# Nanobody edits against a PadR N-terminal domain-containing protein

The target is a bacterial transcription regulator PadR N-terminal domain-containing protein.

Target sequence: MQRLTRTTTRTLVAFLEGPGSWRYGYDLMKAADISSGTLYPLLARLTDAGWLESRWEESELPGKPRRQLYRLTATGRVQARHALERAQESWLRPPRPREA

Starting nanobody, numbered sequentially rather than by an antibody scheme: QVQLQESGGGLVQPGGSLRLSCIASGRLSMVIPMGWFRQVPGKERTFVSGISLILGTTYYVNSVKGRFTISRDRAKNTVYLQMNSLKPEDTAVYYCAAHNVADDLDYWGQGTQVTVSS

This is the structural model for those sequences.
């Protein structure tokens, strides 16, 4: 079971705040408060793991760069939720009440 | 930097009800779990109830299940604890708490007294 890094946690939270929404990388950098040099390798790893899918935005003007959009897959939503549950597990699941 | 402000405590008879509120403000982007802990003098704080603000999952210690309900108002950044069928054993200072899951930091309110006495 993979332990989350700080940057992975920030990125997954950003996606889970709008599950099913397509997100630009720039918006994810702002939401997760991480640099492009950190974000884009992470997006590639999550895509390779089947957690994300990507597509290009439709450009209105010829010659303008198209931006890539990212979204959690159905598998990615399940896996991201499980990973976040584990990251907060000890805080939300108290020690047992006093045992006899 | 997160600030938590509790309200809603007080004195109530056994079997009565109270509703605690906790308003959160500040840098909330990675604050995911929020909840309530309670403390009896001379003892450590113990978990009462929690909610994941992004997952919606709720958690309760066994002694309060069926009597307490945690909920949230996302628009007001407020978490509530509805406490019904109160017992003298519920008497404590209740603290709102929040956790930043990315930085592993805890935040606490000042506490609100709940006293259940006949």
């Amino acid at each position: 079971m993979q332990r989350l890094t700080r940057t992975t946690t920030r990125t997954l939270v950003a996606f889970l705040e709008g599950p099913g929404s397509w997100r630009y990388g720039y918006d994810l950098m702002k939401a997760a408060d991480i640099s492009s040099g950190t974000l884009y390798p992470l997006l590639a790893r999550l895509t390779d793991a089947g957690w994300l899918e990507s597509r290009w935005e439709e450009s209105e003007l010829p010659g303008k760069p198209r931006r890539q959009l990212y979204r959690l897959t159905a598998t990615g939503r399940v896996q991201a939720r499980h990973a976040l549950e584990r990251a907060q597990e000890s805080w939300l699941r108290p020690p047992r009440p006093r045992e006899a | 930097q997160v600030q938590l402000q509790e309200s809603g405590g007080g004195l109530v008879q056994p079997g009565g009800s109270l509703r605690l509120s906790c308003i959160a403000s500040g840098r909330l982007s990675m604050v995911i779990p929020m909840g309530w802990f309670r403390q009896v003098p001379g003892k450590e704080r113990t978990f009462v109830s929690g909610i994941s603000l992004i997952l919606g999952t709720t958690y309760y210690v066994n002694s309060v299940k069926g009597r307490f309900t945690i909920s949230r108002d996302r628009a007001k950044n407020t978490v509530y604890l509805q406490m019904n069928s109160l017992k003298p054993e519920d008497t404590a200072v209740y603290y709102c708490a929040a956790h930043n899951v990315a930085d592993d930091l805890d935040y606490w309110g000042q506490g609100t007294q709940v006293t259940v006495s006949s």

All structures and effects described here are computed predictions, and none has been tested experimentally.

## 1. Y59I+V101H+D103Y

In the starting binder, Y59 of CDR2 rests against target L92 and R93. In CDR3, V101 touches target T9, and D103 forms salt bridges with target R6 and R10. The Y59I+V101H+D103Y mutant is built from this parent sequence and is predicted to be much the weaker binder. It has no reliable docked structure. Losing the charge pairing could contribute, but the three edits cannot be separated.

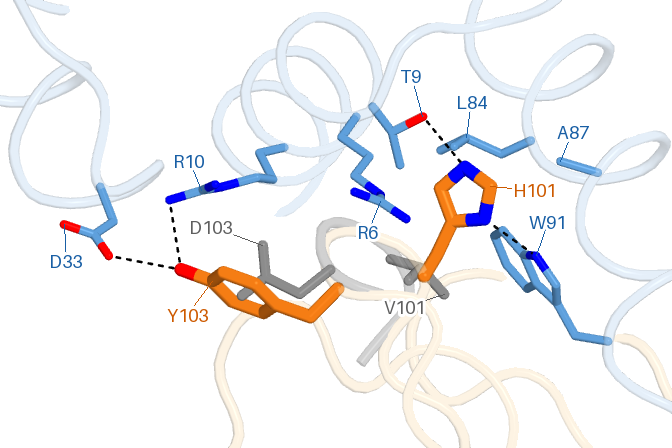
V101H and D103Y near target R6, T9 and R10, with old side chains gray, new ones orange and target residues blue. Each close-up shows one of several predicted models, with close polar atoms joined by dashes; a bond that most other predictions lack is treated as absent in the text.

## 2. H99Y

Binder H99, in CDR3, lies against target W91. The H99Y mutant, set against the parent sequence, is a far weaker binder in the prediction. Its position on the target is uncertain. The larger ring may not fit beside the tryptophan in this arrangement.

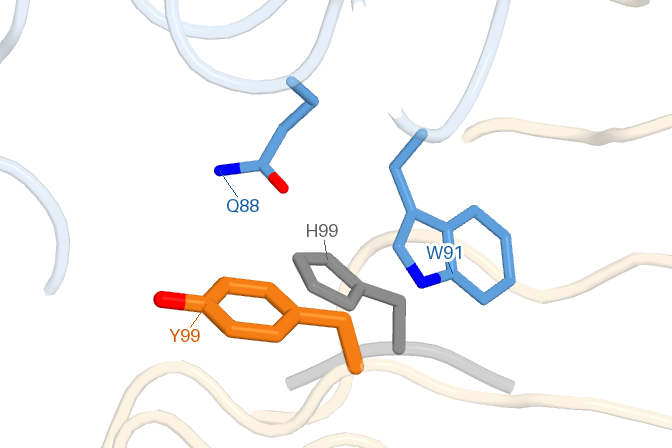
H99Y with target Q88 and W91.

## 3. Y59E

This edit exchanges the CDR2 tyrosine that contacts target L92 and R93 for glutamate. Y59E renders the binder much less potent in predicted binding. No dependable complex emerges. Although glutamate could in principle pair with the arginine, a broad ring probably covers these two side chains better.

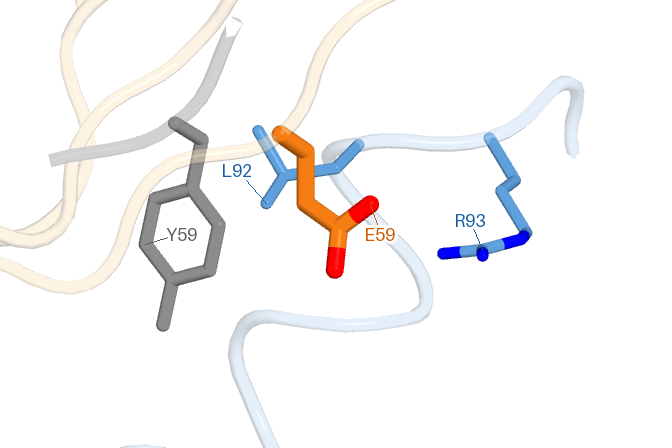
Y59E with target L92 and R93.

## 4. A102N

Binder A102, in CDR3, sits against target R10. The A102N mutant is predicted to be a weaker binder than its parent sequence. Its docking is unresolved. A larger, polar side chain may be hard to accommodate where the neighboring binder D103 already engages that arginine.

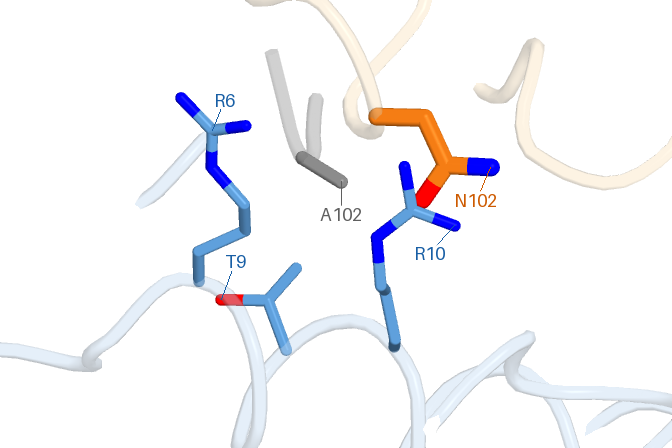
A102N, laid onto the earlier design's pose, with target R6, T9 and R10.

## 5. G35R

Binder G35, in CDR1, only grazes target W91. The G35R mutant, compared with the parent sequence, is expected to bind far more weakly. It finds no convincing placement. A long, charged side chain probably crowds the space that glycine leaves beside the tryptophan.

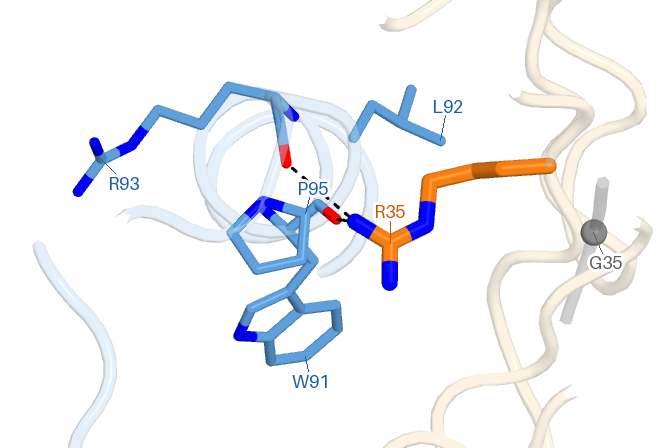
G35R with target W91, L92, R93 and P95.

## 6. S29D+Y59K+D106P

Binder S29, in CDR1, lightly contacts target V13 and E17, while Y59 meets target L92 and R93. Binder D106, in CDR3, hydrogen-bonds to target W91. S29D+Y59K+D106P renders the binder less potent in predicted binding, and no clear binding mode results. Each edit is a possible cause: aspartate approaches an acidic residue, lysine approaches a basic one, and proline removes a hydrogen-bonding side chain.

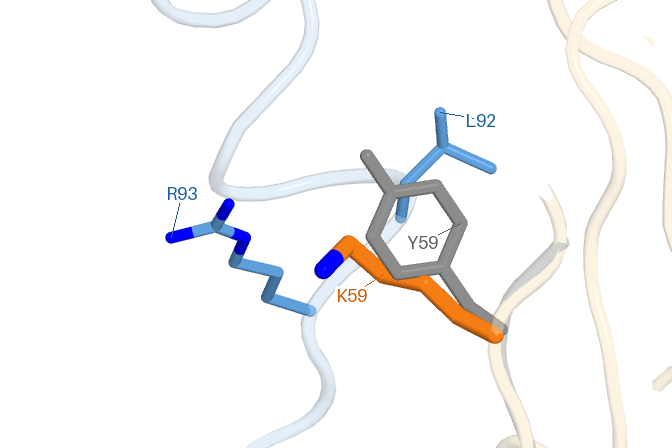
Y59K, laid onto the earlier design's pose, with target L92 and R93.

## 7. V101I

Binder V101, in CDR3, contacts target T9. The V101I mutant is predicted to be a stronger binder than the parent sequence. Isoleucine keeps that contact and also reaches target A87 and Q88, so its extra carbon plausibly fills space between two helical segments. V101I is carried forward into the parent sequence.

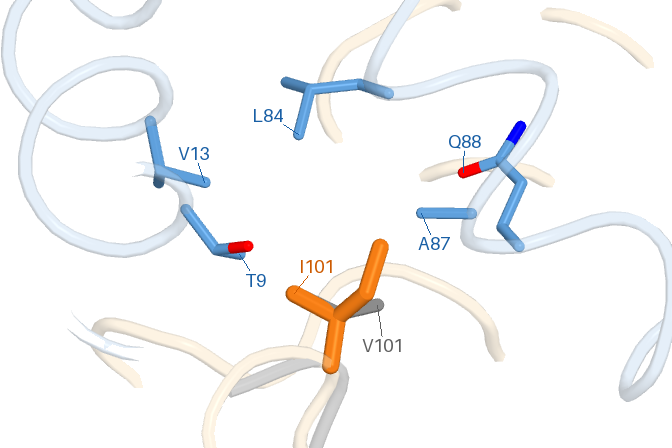
V101I with target T9, V13, L84, A87 and Q88.

## 8. A102N

The alanine against target R10 is again replaced, now next to binder I101. The A102N mutant, set against the updated parent sequence, is a much weaker binder in the model. It again lacks a trustworthy pose, suggesting that I101 does nothing to accommodate the asparagine.

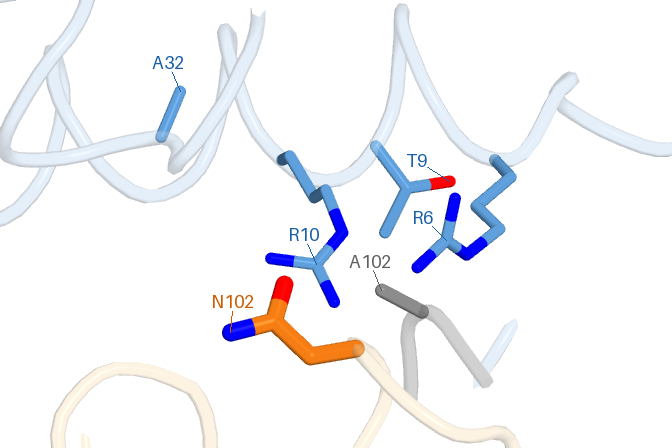
A102N, laid onto the earlier design's pose, with target R6, T9, R10 and A32.

## 9. I101V+L105S

Binder I101 touches target T9, A87 and Q88, whereas L105, also in CDR3, has no consistent target contact. I101V+L105S renders the binder far less potent in predicted binding, with no reliable complex. The reversion shortens a useful side chain, yet the starting design docks with valine there. This mutant differs from that design only by L105S, which suggests that the leucine supports the loop's shape.

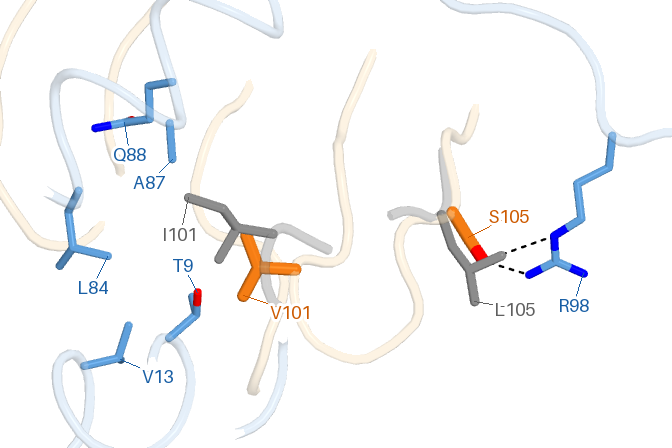
I101V and L105S with target T9, V13, L84, A87 and Q88.

## 10. H99Y

The histidine against target W91 again becomes tyrosine, this time in a binder carrying I101. The H99Y mutant is predicted to be much weaker in binding than the parent sequence. Its docking remains uncertain, consistent with a poor fit for the larger ring in these surroundings too.

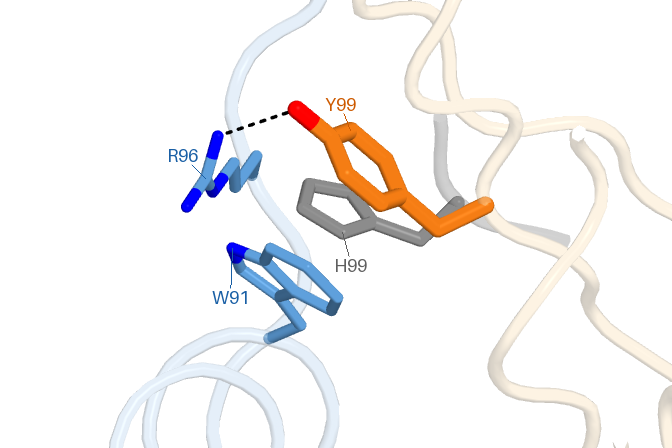
H99Y with target W91 and R96.

## 11. R27T

Binder R27, in CDR1, makes no persistent contact with the target. The R27T mutant, set against the parent sequence, is computed to be a weaker binder. Threonine makes no lasting contact either, so the contacts do not explain the loss. Weaker attraction to nearby target D33 is one possibility.

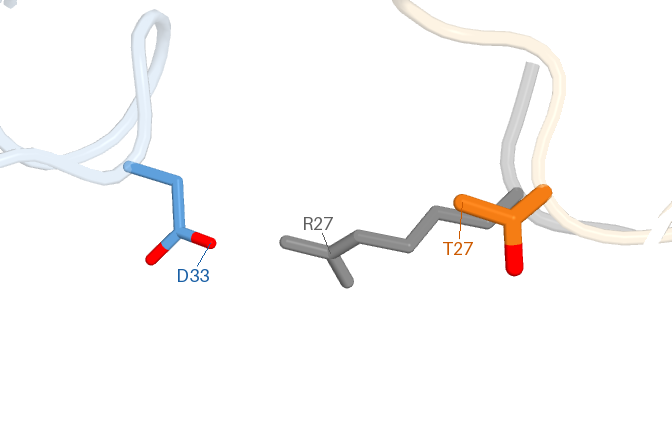
R27T with target D33.

## 12. G50I+S52A

In binder CDR2, G50 brushes target L92, and S52 hydrogen-bonds to target Q88. G50I+S52A renders the binder much less potent in predicted binding. The mutant has no well-defined pose. Isoleucine may crowd the leucine, and alanine cannot make the serine's hydrogen bond, but their shares of the loss are unknown.

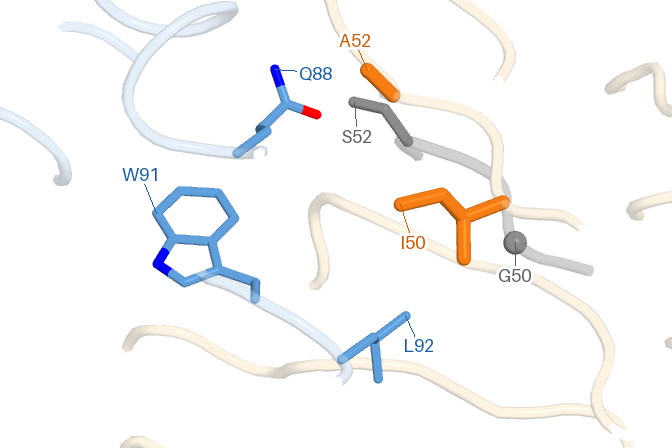
G50I and S52A with target Q88, W91 and L92.

## 13. I32V

Binder I32, in CDR1, leans on target V13. The I32V mutant is predicted to be a stronger binder than the parent sequence. Valine keeps the contact, while binder I54 and I101 gain contacts with target L84, and binder Y59 regains one with target R93. The smaller side chain may let its neighbors settle closer. I32V joins the parent sequence.

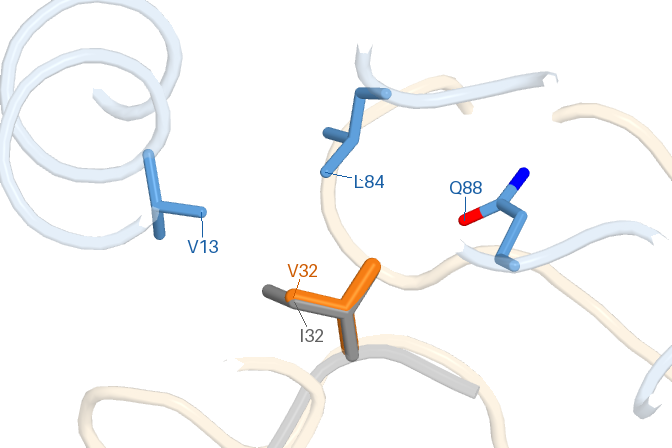
I32V with target V13, L84 and Q88.

## 14. P33A+A102N+D103T

Binder P33, in CDR1, contacts target W91 and L92. Binder A102 touches target R10, and D103 forms salt bridges with target R6 and R10. The P33A+A102N+D103T mutant, set against the parent sequence, is a stronger binder in the prediction, and all three edits are kept.

The binder shifts on the target. Its A33 retains both contacts, its N102 hydrogen-bonds to the backbone of target A31 and touches target A32, and its T103 has no stable contact. Binder S29 and the M30 backbone gain hydrogen bonds to target E17, and M30 reaches target A14. The binder loses a salt bridge that R27 had by now formed with target D33, along with the contacts of F37 with target W91 and F47 with target L92.

Asparagine, unfavorable twice alone, may suit this shifted arrangement, although no single edit can be credited.

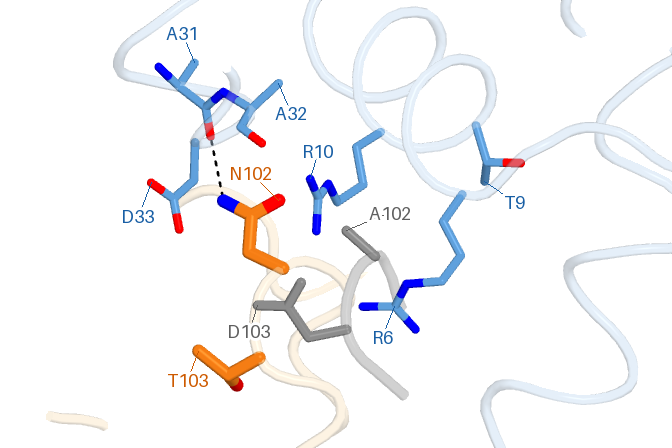
A102N and D103T with target R6, R10, A31, A32 and D33.

## 15. I51R+H99Y

Binder I51, in CDR2, scarcely contacts target L92, and H99 lies against target W91. I51R+H99Y renders the binder more potent in predicted binding, and both edits enter the parent sequence. Binder R51 has no regular target contact, Y99 rests on the tryptophan, and N102 gains a contact with target D33. The earlier shift may have made room for tyrosine, but an indirect contribution from I51R cannot be excluded.

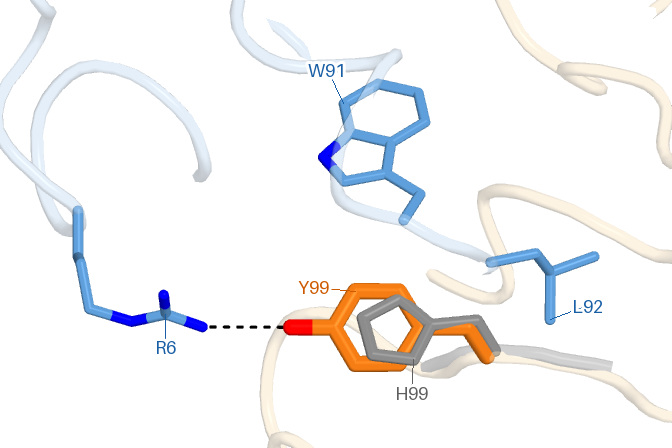
H99Y with target R6, W91 and L92.

## 16. D106T

In the current parent sequence, binder D106 only skims target W91 and L92. The D106T mutant is predicted to be the stronger binder, and the edit is retained. Threonine both hydrogen-bonds to the tryptophan and packs against it, probably because a hydroxyl and a methyl group suit the indole better than a charged carboxylate does.

The pose moves again. Binder M30 gains packing with target E17 and leaves target A31, binder V32 trades target V13 and W91 for L84, and binder F37 returns to the tryptophan.

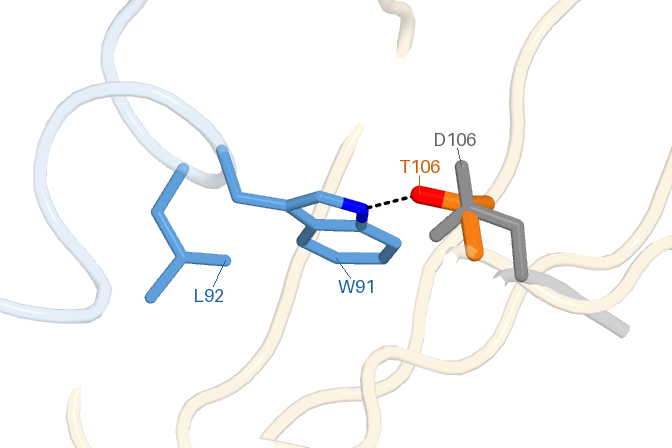
D106T with target W91 and L92.

## The resulting design and the target's preferences

The best design carries I32V+P33A+I51R+H99Y+V101I+A102N+D103T+D106T. It is predicted to bind far more strongly than the starting nanobody, with a confidently modelled interface.

Final sequence: QVQLQESGGGLVQPGGSLRLSCIASGRLSMVVAMGWFRQVPGKERTFVSGRSLILGTTYYVNSVKGRFTISRDRAKNTVYLQMNSLKPEDTAVYYCAAYNINTDLTYWGQGTQVTVSS

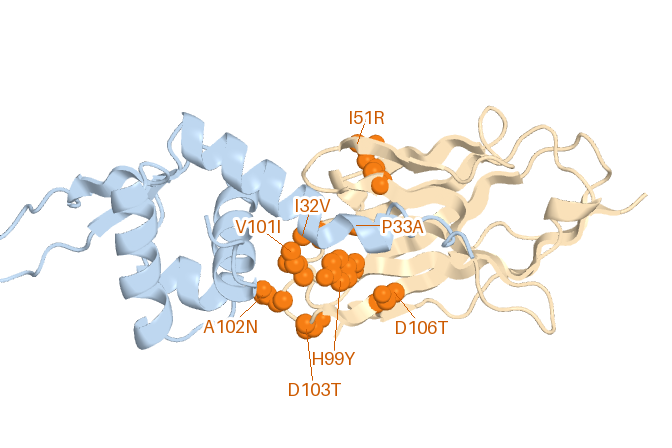
The whole final complex, with the target pale blue, the binder pale orange and side chains that differ from the start as orange spheres.

The predictions favor a largely nonpolar, uncharged enclosure around target W91 and L92. Binder A33, F37, A97, Y99 and T106 surround the tryptophan, with threonine adding a hydrogen bond. Binder A33 and the aromatic F47 and Y59 cover the leucine, and the two rings extend to target P94 and R93, respectively.

Along the helices, aliphatic side chains of fitting size are favored. Binder V32, I54 and L55 gather around target L84, while M30 and I101 cover target V13. Polar groups complete the interface: binder S52 bonds to target Q88, and S29 and the M30 backbone to target E17. Binder N102 bonds to target R10 and the A31 backbone. Target R6 receives backbone hydrogen bonds from binder I101 and N102 and a salt bridge from D104.

The predictions disfavor arginine at binder position 35, glutamate at 59 and threonine at 27. They also caution against G50I+S52A and against serine in place of L105. Every mutant lacking Y59 fares worse. Binder N102 and Y99 are unfavorable as lone edits to the earlier designs and are favored only in combination with other edits, so their value appears to depend on the surrounding sequence and pose.